The binding site on the DUF669 domain-containing protein from Candidatus Altiarchaeales archaeon WOR_SM1_86-2 posed a problem of mixed chemistry. Aromatic and aliphatic side chains lay among lysines and polar loops, so a binder had to cover nonpolar surface without stranding charges or backbone groups that would otherwise bond to water.

The target sequence was: MDLGFEQLLAEHQQEFSEAEVFDNWMPPVGTYVVSITKFDSGQGSKNDMNLLWWKPTCMIEDVQLEINGKTFTIFYSTKACGIFKGAARVISEDATLNDIVEAHKVFEKSVGIVAEVEILITVAKNGKEYKNCYFRRILKTTASSADVDQAPVEGQAVEAPVDAPLPEPVEAPPVV

The starting design, a 64-residue helical minibinder, was: SEEEEEEALYEALFNAFMFQLMGEFGISSEEAIEEVVELADNSKDAEEFLEKFEALVERLRAQQ

All structures and effects on binding were computed rather than measured. Each variant was built on the current lead, the best design up to that point, and compared with it.

The first variant, with glutamine in place of Met22 and leucine in place of Ile33, registered a rise in predicted affinity and became the current lead. On helix 1, Gln22 kept methionine's contact with target Phe75 but gave up target Phe22. On helix 2, Leu33 lay against target Leu51, Trp53 and Ser77, as isoleucine had. Leucine's branching may have suited this largely nonpolar patch, but neither substitution could be credited alone.

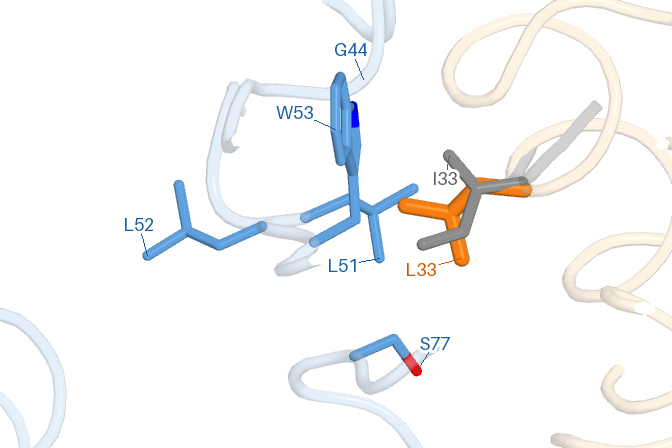
Leucine (orange) in place of Ile33 (gray), with target Gly44, Leu51, Leu52, Trp53 and Ser77 in blue. Throughout, dashed lines are the polar contacts of just the one model drawn; the discussion ignores those that don't recur across predictions.

The variant with histidine in place of Phe19 and leucine in place of Glu30 was predicted to bind less avidly than the current lead. Phe19, on helix 1, had rested against target Asn24, Trp25 and Met26; His19 hydrogen-bonded to Asn24 but lost Trp25. On helix 2, Leu30 lost glutamate's contacts with target Gly44 and Ser45. The new polar bonds apparently did not repay the lost packing.

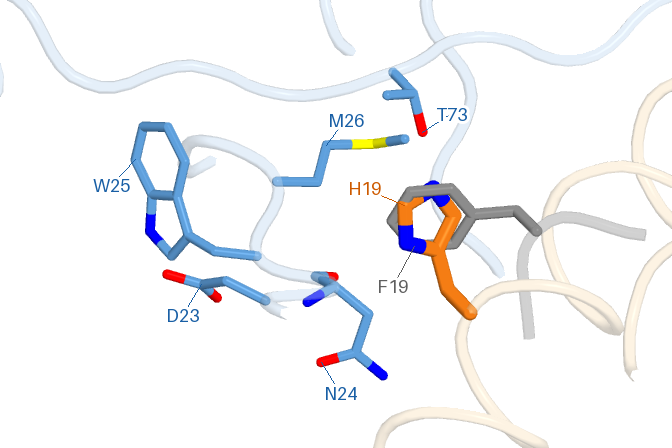
Histidine in place of Phe19, with target Asp23, Asn24, Trp25, Met26 and Thr73.

Methionine in place of Asn15, with tyrosine in place of Phe19, was dropped for weaker predicted binding. On helix 1, Met15 turned asparagine's glancing contacts into packing against target Tyr76, Ile83 and Asn132. Tyr19 hydrogen-bonded to the backbone of target Asn24 and Trp25 but no longer packed against Trp25, and binder Glu47 lost its salt bridge to target Lys125. The added hydroxyl may have pulled the ring from a better position.

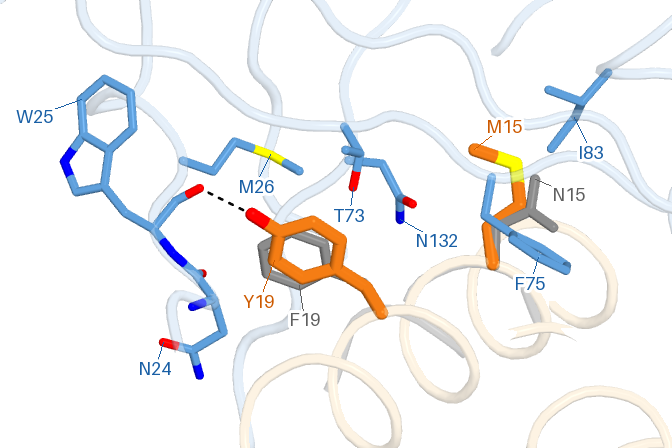
Tyrosine in place of Phe19 and methionine in place of Asn15, with target Asn24, Trp25, Met26, Ile83 and Asn132.

Judged against the current lead, alanine in place of Gly26 and methionine in place of Arg61 diminished modelled binding. Ala26, in a loop, only grazed the target, much as glycine had, while Met61 on helix 3 removed a positive charge near target Lys128. The binder shifted, and its Phe19 left target Asn24 and Trp25. The loop may have needed glycine's conformational freedom, although the contacts did not establish a cause.

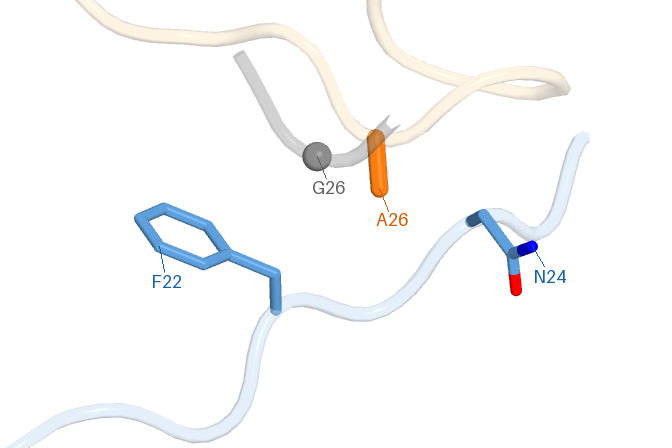
Alanine in place of Gly26 near target Phe22 and Asn24, with the old binder laid onto the new pose.

Carrying serine in place of Ala12 and aspartate in place of Phe14, the binder was predicted to bind far worse than the current lead. On helix 1, the Ala12 backbone had hydrogen-bonded to target Asn132, and Phe14 had covered target Lys79 and Ala80. The variant could not be placed reliably, so its contacts were unknown. Exchanging a broad nonpolar ring for a small, strongly hydrated carboxylate was a plausible cause.

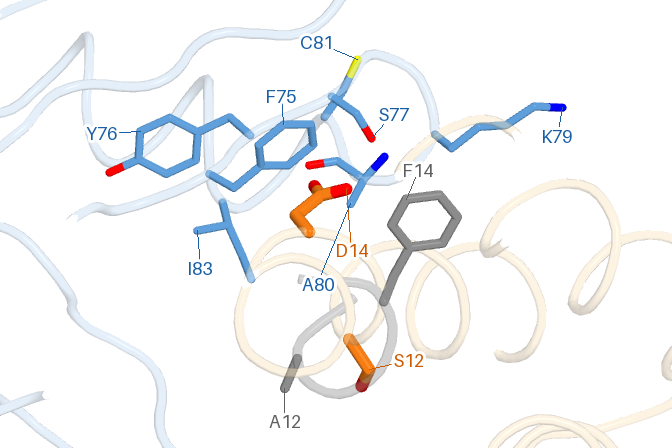
Aspartate in place of Phe14 and serine in place of Ala12, laid onto the earlier pose, with target Phe75, Ser77, Lys79, Ala80 and Ile83.

For histidine in place of Phe17 and lysine in place of Gln20, both on helix 1, predicted affinity was essentially flat, and the current lead stood. Phe17 had leaned on target Tyr130 and Gln20 had brushed it, whereas neither replacement held a lasting contact. The binder moved, and its Glu7 took over from Glu11 at target Ala80, Gly82 and Ile83, perhaps offsetting the loss.

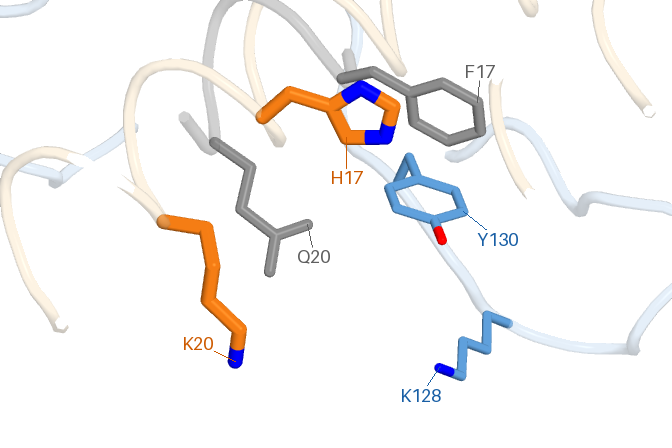
Histidine in place of Phe17 and lysine in place of Gln20, with target Lys128 and Tyr130.

The variant with aspartate in place of Glu38 and lysine in place of Arg61 was expected to bind more avidly, and became the current lead. Asp38, on helix 2, just reached target Asn47, where glutamate had made no stable contact. Lys61 stayed clear of the target, possibly easing the repulsion between arginine and target Lys128. Elsewhere, binder Glu11, Asn15 and Ala16 gained contacts with target Cys81, Ile83 and Asn132, respectively, so the benefit may have been indirect.

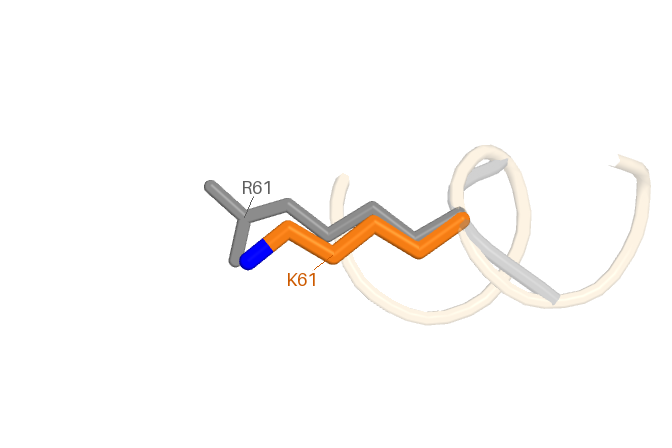
Lysine in place of Arg61, with the old binder laid onto the new pose and no target residue near enough to draw.

Methionine in place of Gln22, with threonine in place of Ser29, was set aside because computed binding weakened. Met22 traded a hydrogen bond to target Thr73 for contact with target Phe22. On helix 2, Ser29 had lain against target Lys55 and Phe75; Thr29 kept Phe75, hydrogen-bonded to Lys55 and reached target Trp53. The binder shifted and lost the recently gained contacts with target Cys81, Ile83 and Asn132, which may have outweighed the local gains.

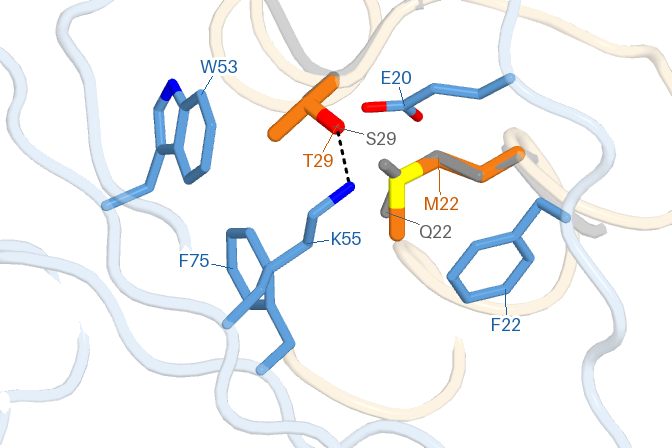
Threonine in place of Ser29 and methionine in place of Gln22 near target Phe22, Trp53, Lys55 and Phe75, with the old binder laid onto the new pose.

Relative to the current lead, histidine in place of Gly23 and asparagine in place of Phe25 reduced predicted binding. Near the end of helix 1, His23 kept glycine's backbone bond to target Trp25 and added contacts with target Met26, Phe72 and Thr73. Asn25, like phenylalanine, only skimmed target Asn24. Binder Glu11 and Asn15 lost hydrogen bonds to the target backbone, suggesting that the helix sat less well.

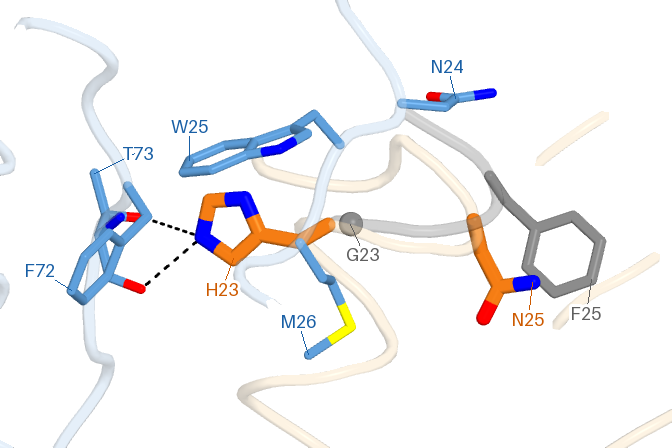
Histidine in place of Gly23 and asparagine in place of Phe25, with target Asn24, Trp25, Met26, Phe72 and Thr73.

With methionine in place of Phe19 and aspartate in place of Glu34, the binder was modelled as binding far worse than the current lead. Phe19 had by now settled among target Met26, Phe72, Ile119 and Lys131, whereas Met19 reached only target Met26 and Thr73. On helix 2, Asp34 still engaged target Ser45 and Lys46, with added hydrogen bonding. The missing ring therefore seemed the likelier cause.

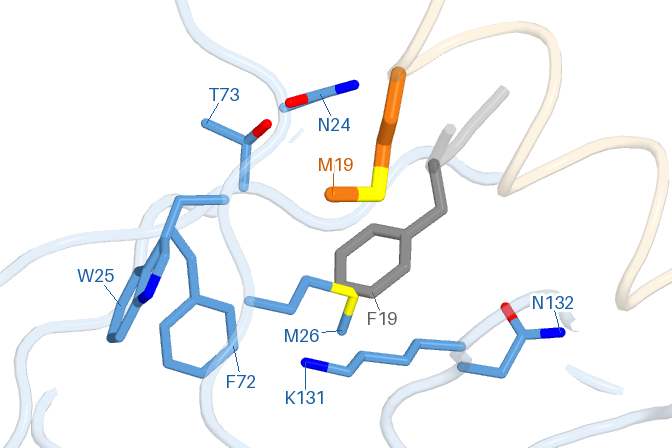
Methionine in place of Phe19, with target Met26, Phe72, Thr73, Lys131 and Asn132.

Lysine in place of Ala12 and alanine in place of Leu50 registered a large rise in predicted affinity, and this variant became the current lead. Lys12 kept the backbone bond to target Asn132 and added packing against target Thr122. On helix 3, Leu50 had pressed against target Ala124, Asn126 and Tyr130, which Ala50 scarcely reached. Binder Glu6 and Leu9 now engaged target Lys125, and binder Leu13 met target Ala124. The smaller side chain may have let this stretch of the target settle against helix 1.

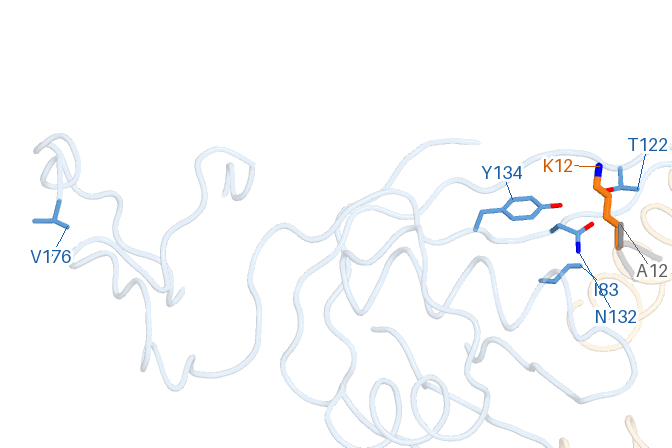
Lysine in place of Ala12, with target Ile83, Thr122, Asn132 and Tyr134.

The variant with methionine in place of Phe19 and threonine in place of Ser29 was predicted to bind less avidly than the current lead. Phe19 had occupied a pocket formed by target Met26, Pro27, Phe72, Ile119, Lys131, Asn132 and Cys133. Met19 kept only Met26 of these and turned toward target Ile74 and Phe75, while Thr29 exchanged packing on target Lys55 and Phe75 for Trp53. A flexible chain probably filled the pocket less well than a flat ring, though threonine may have contributed.

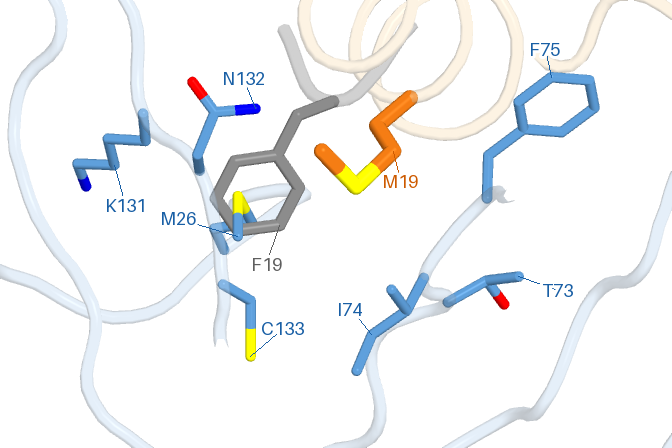
Methionine in place of Phe19, with target Met26, Ile74, Phe75, Lys131 and Cys133.

Methionine in place of Phe19, paired with tyrosine in place of Ala40, was discarded for much weaker predicted binding. On helix 2, Tyr40 reached target Lys79, where alanine had made no lasting contact. Met19 again gave up most of the pocket, and binder Gly23 and Glu34 lost their bonds to the backbone of target Trp25 and Lys46. A ring added elsewhere evidently did not compensate.

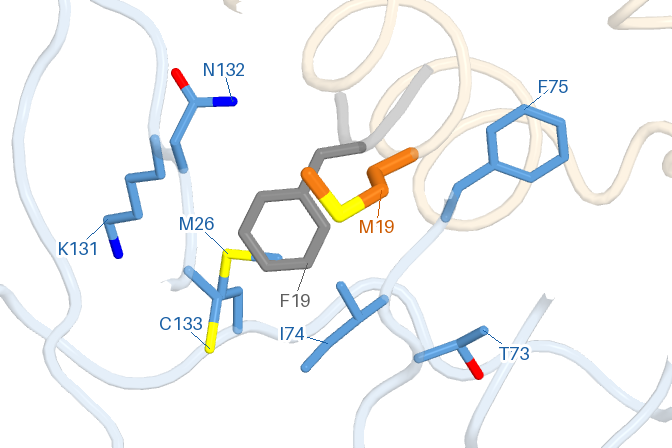
Methionine in place of Phe19, with target Met26, Thr73, Ile74, Asn132 and Cys133.

Judged against the current lead, aspartate in place of both Glu6 and Glu34 conferred no appreciable change in computed binding and was not retained. Asp6, on helix 1, preserved the salt bridge to target Lys125. Asp34 kept its hold on target Lys46, though not on Ser45. The shorter acids appeared to do much the same work.

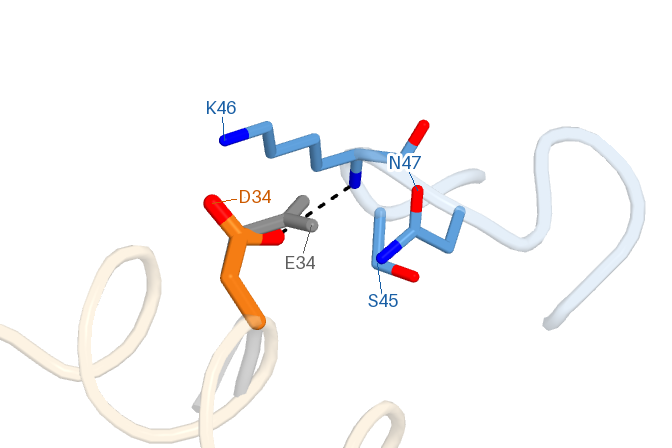
Aspartate in place of Glu34, with target Ser45, Lys46 and Asn47.

Carrying alanine in place of Lys12 and methionine in place of Gln22, the binder was expected to bind like the current lead, which was kept. Ala12 lost target Thr122 but retained the backbone bond to target Asn132. Met22 replaced the hydrogen bond to target Thr73 with packing against target Lys55, Thr73 and Phe75. Unless these effects cancelled, the earlier large gain probably owed more to Ala50 than to Lys12.

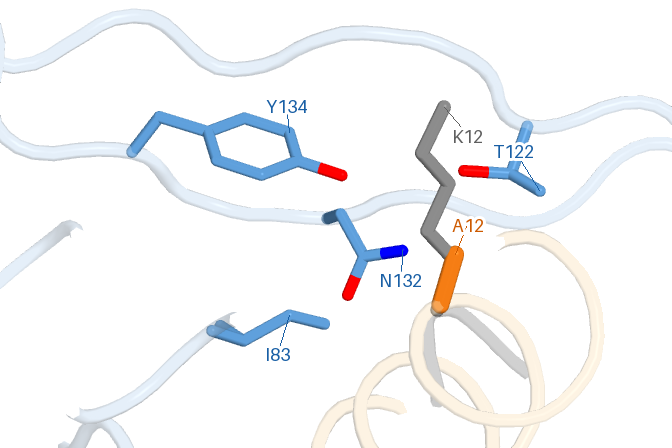
Alanine in place of Lys12, with target Ile83, Thr122, Asn132 and Tyr134.

For aspartate in place of Glu34 and serine in place of Ala50, predicted affinity stayed about level, and neither was carried forward. Asp34 again held target Lys46, while Ser50 turned a faint contact with target Asn126 into a hydrogen bond. Small size seemed to matter more than polarity at position 50.

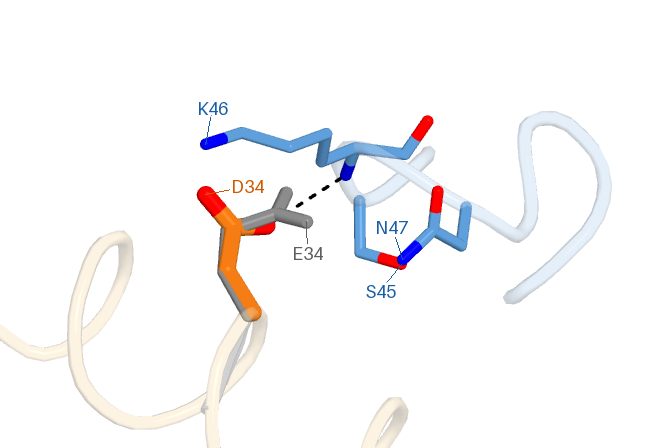
Aspartate in place of Glu34, beside target Ser45, Lys46 and Asn47.

The variant with leucine in place of Gln22 and aspartate in place of Glu34 was predicted to bind about as well as the current lead, and did not replace it. Leu22 exchanged the bond to target Thr73 for nonpolar contact with target Phe75, apparently an even trade. Asp34 behaved as before, and binder Asp38 gained a hydrogen bond to target Asn47.

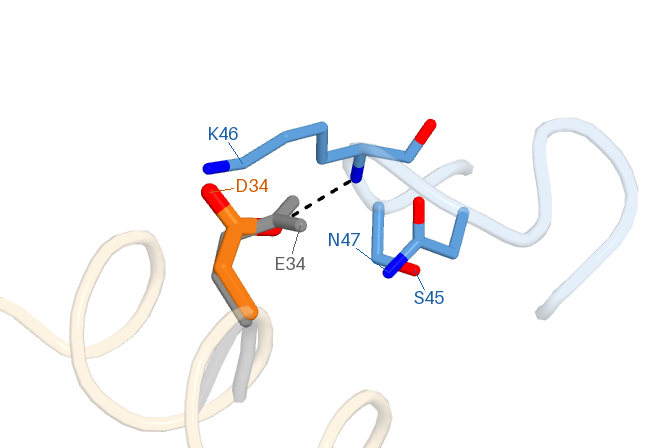
Aspartate in place of Glu34, near target Ser45, Lys46 and Asn47.

The best design overall carried Lys12, Gln22, Leu33, Asp38, Ala50 and Lys61. Its interface was modelled with confidence, and it was predicted to bind far better than the starting design.

Its sequence was: SEEEEEEALYEKLFNAFMFQLQGEFGISSEEALEEVVDLADNSKDAEEFAEKFEALVERLKAQQ

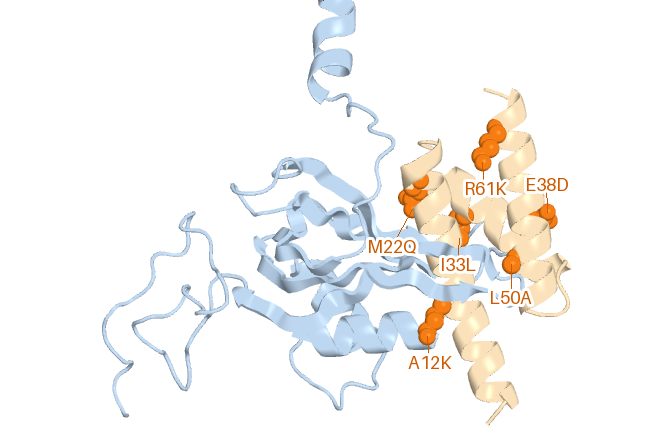
The final complex, with the target in pale blue, the binder in pale orange and side chains that differ from the start as orange spheres.

The predictions favored an interface built on binder helix 1, with phenylalanine at position 19 in the pocket lined by target Met26, Phe72 and Ile119. Every variant with histidine, tyrosine or methionine there fared worse, although each carried a second substitution. Binder Phe14 and Met18 supplied further nonpolar packing against target Lys79 and Phe75, and binder Glu11 bonded to the backbone of target Gly82 and Ile83. On helix 2, Leu33 covered target Leu51 and Phe75. Acids at binder positions 6, 41 and 54 paired with target Lys125, Lys79 and Lys128, and either acid served at positions 6 and 34.

The predictions also favored a small residue, alanine or serine, at binder position 50, and in the final background they tolerated glutamine, methionine or leucine at 22 and alanine or lysine at 12. On the evidence of paired substitutions, they disfavored aspartate at 14, threonine at 29 and replacement of Gly23 or Gly26. New local contacts generally brought no predicted benefit when they came at the expense of the existing hold of helix 1 on the target.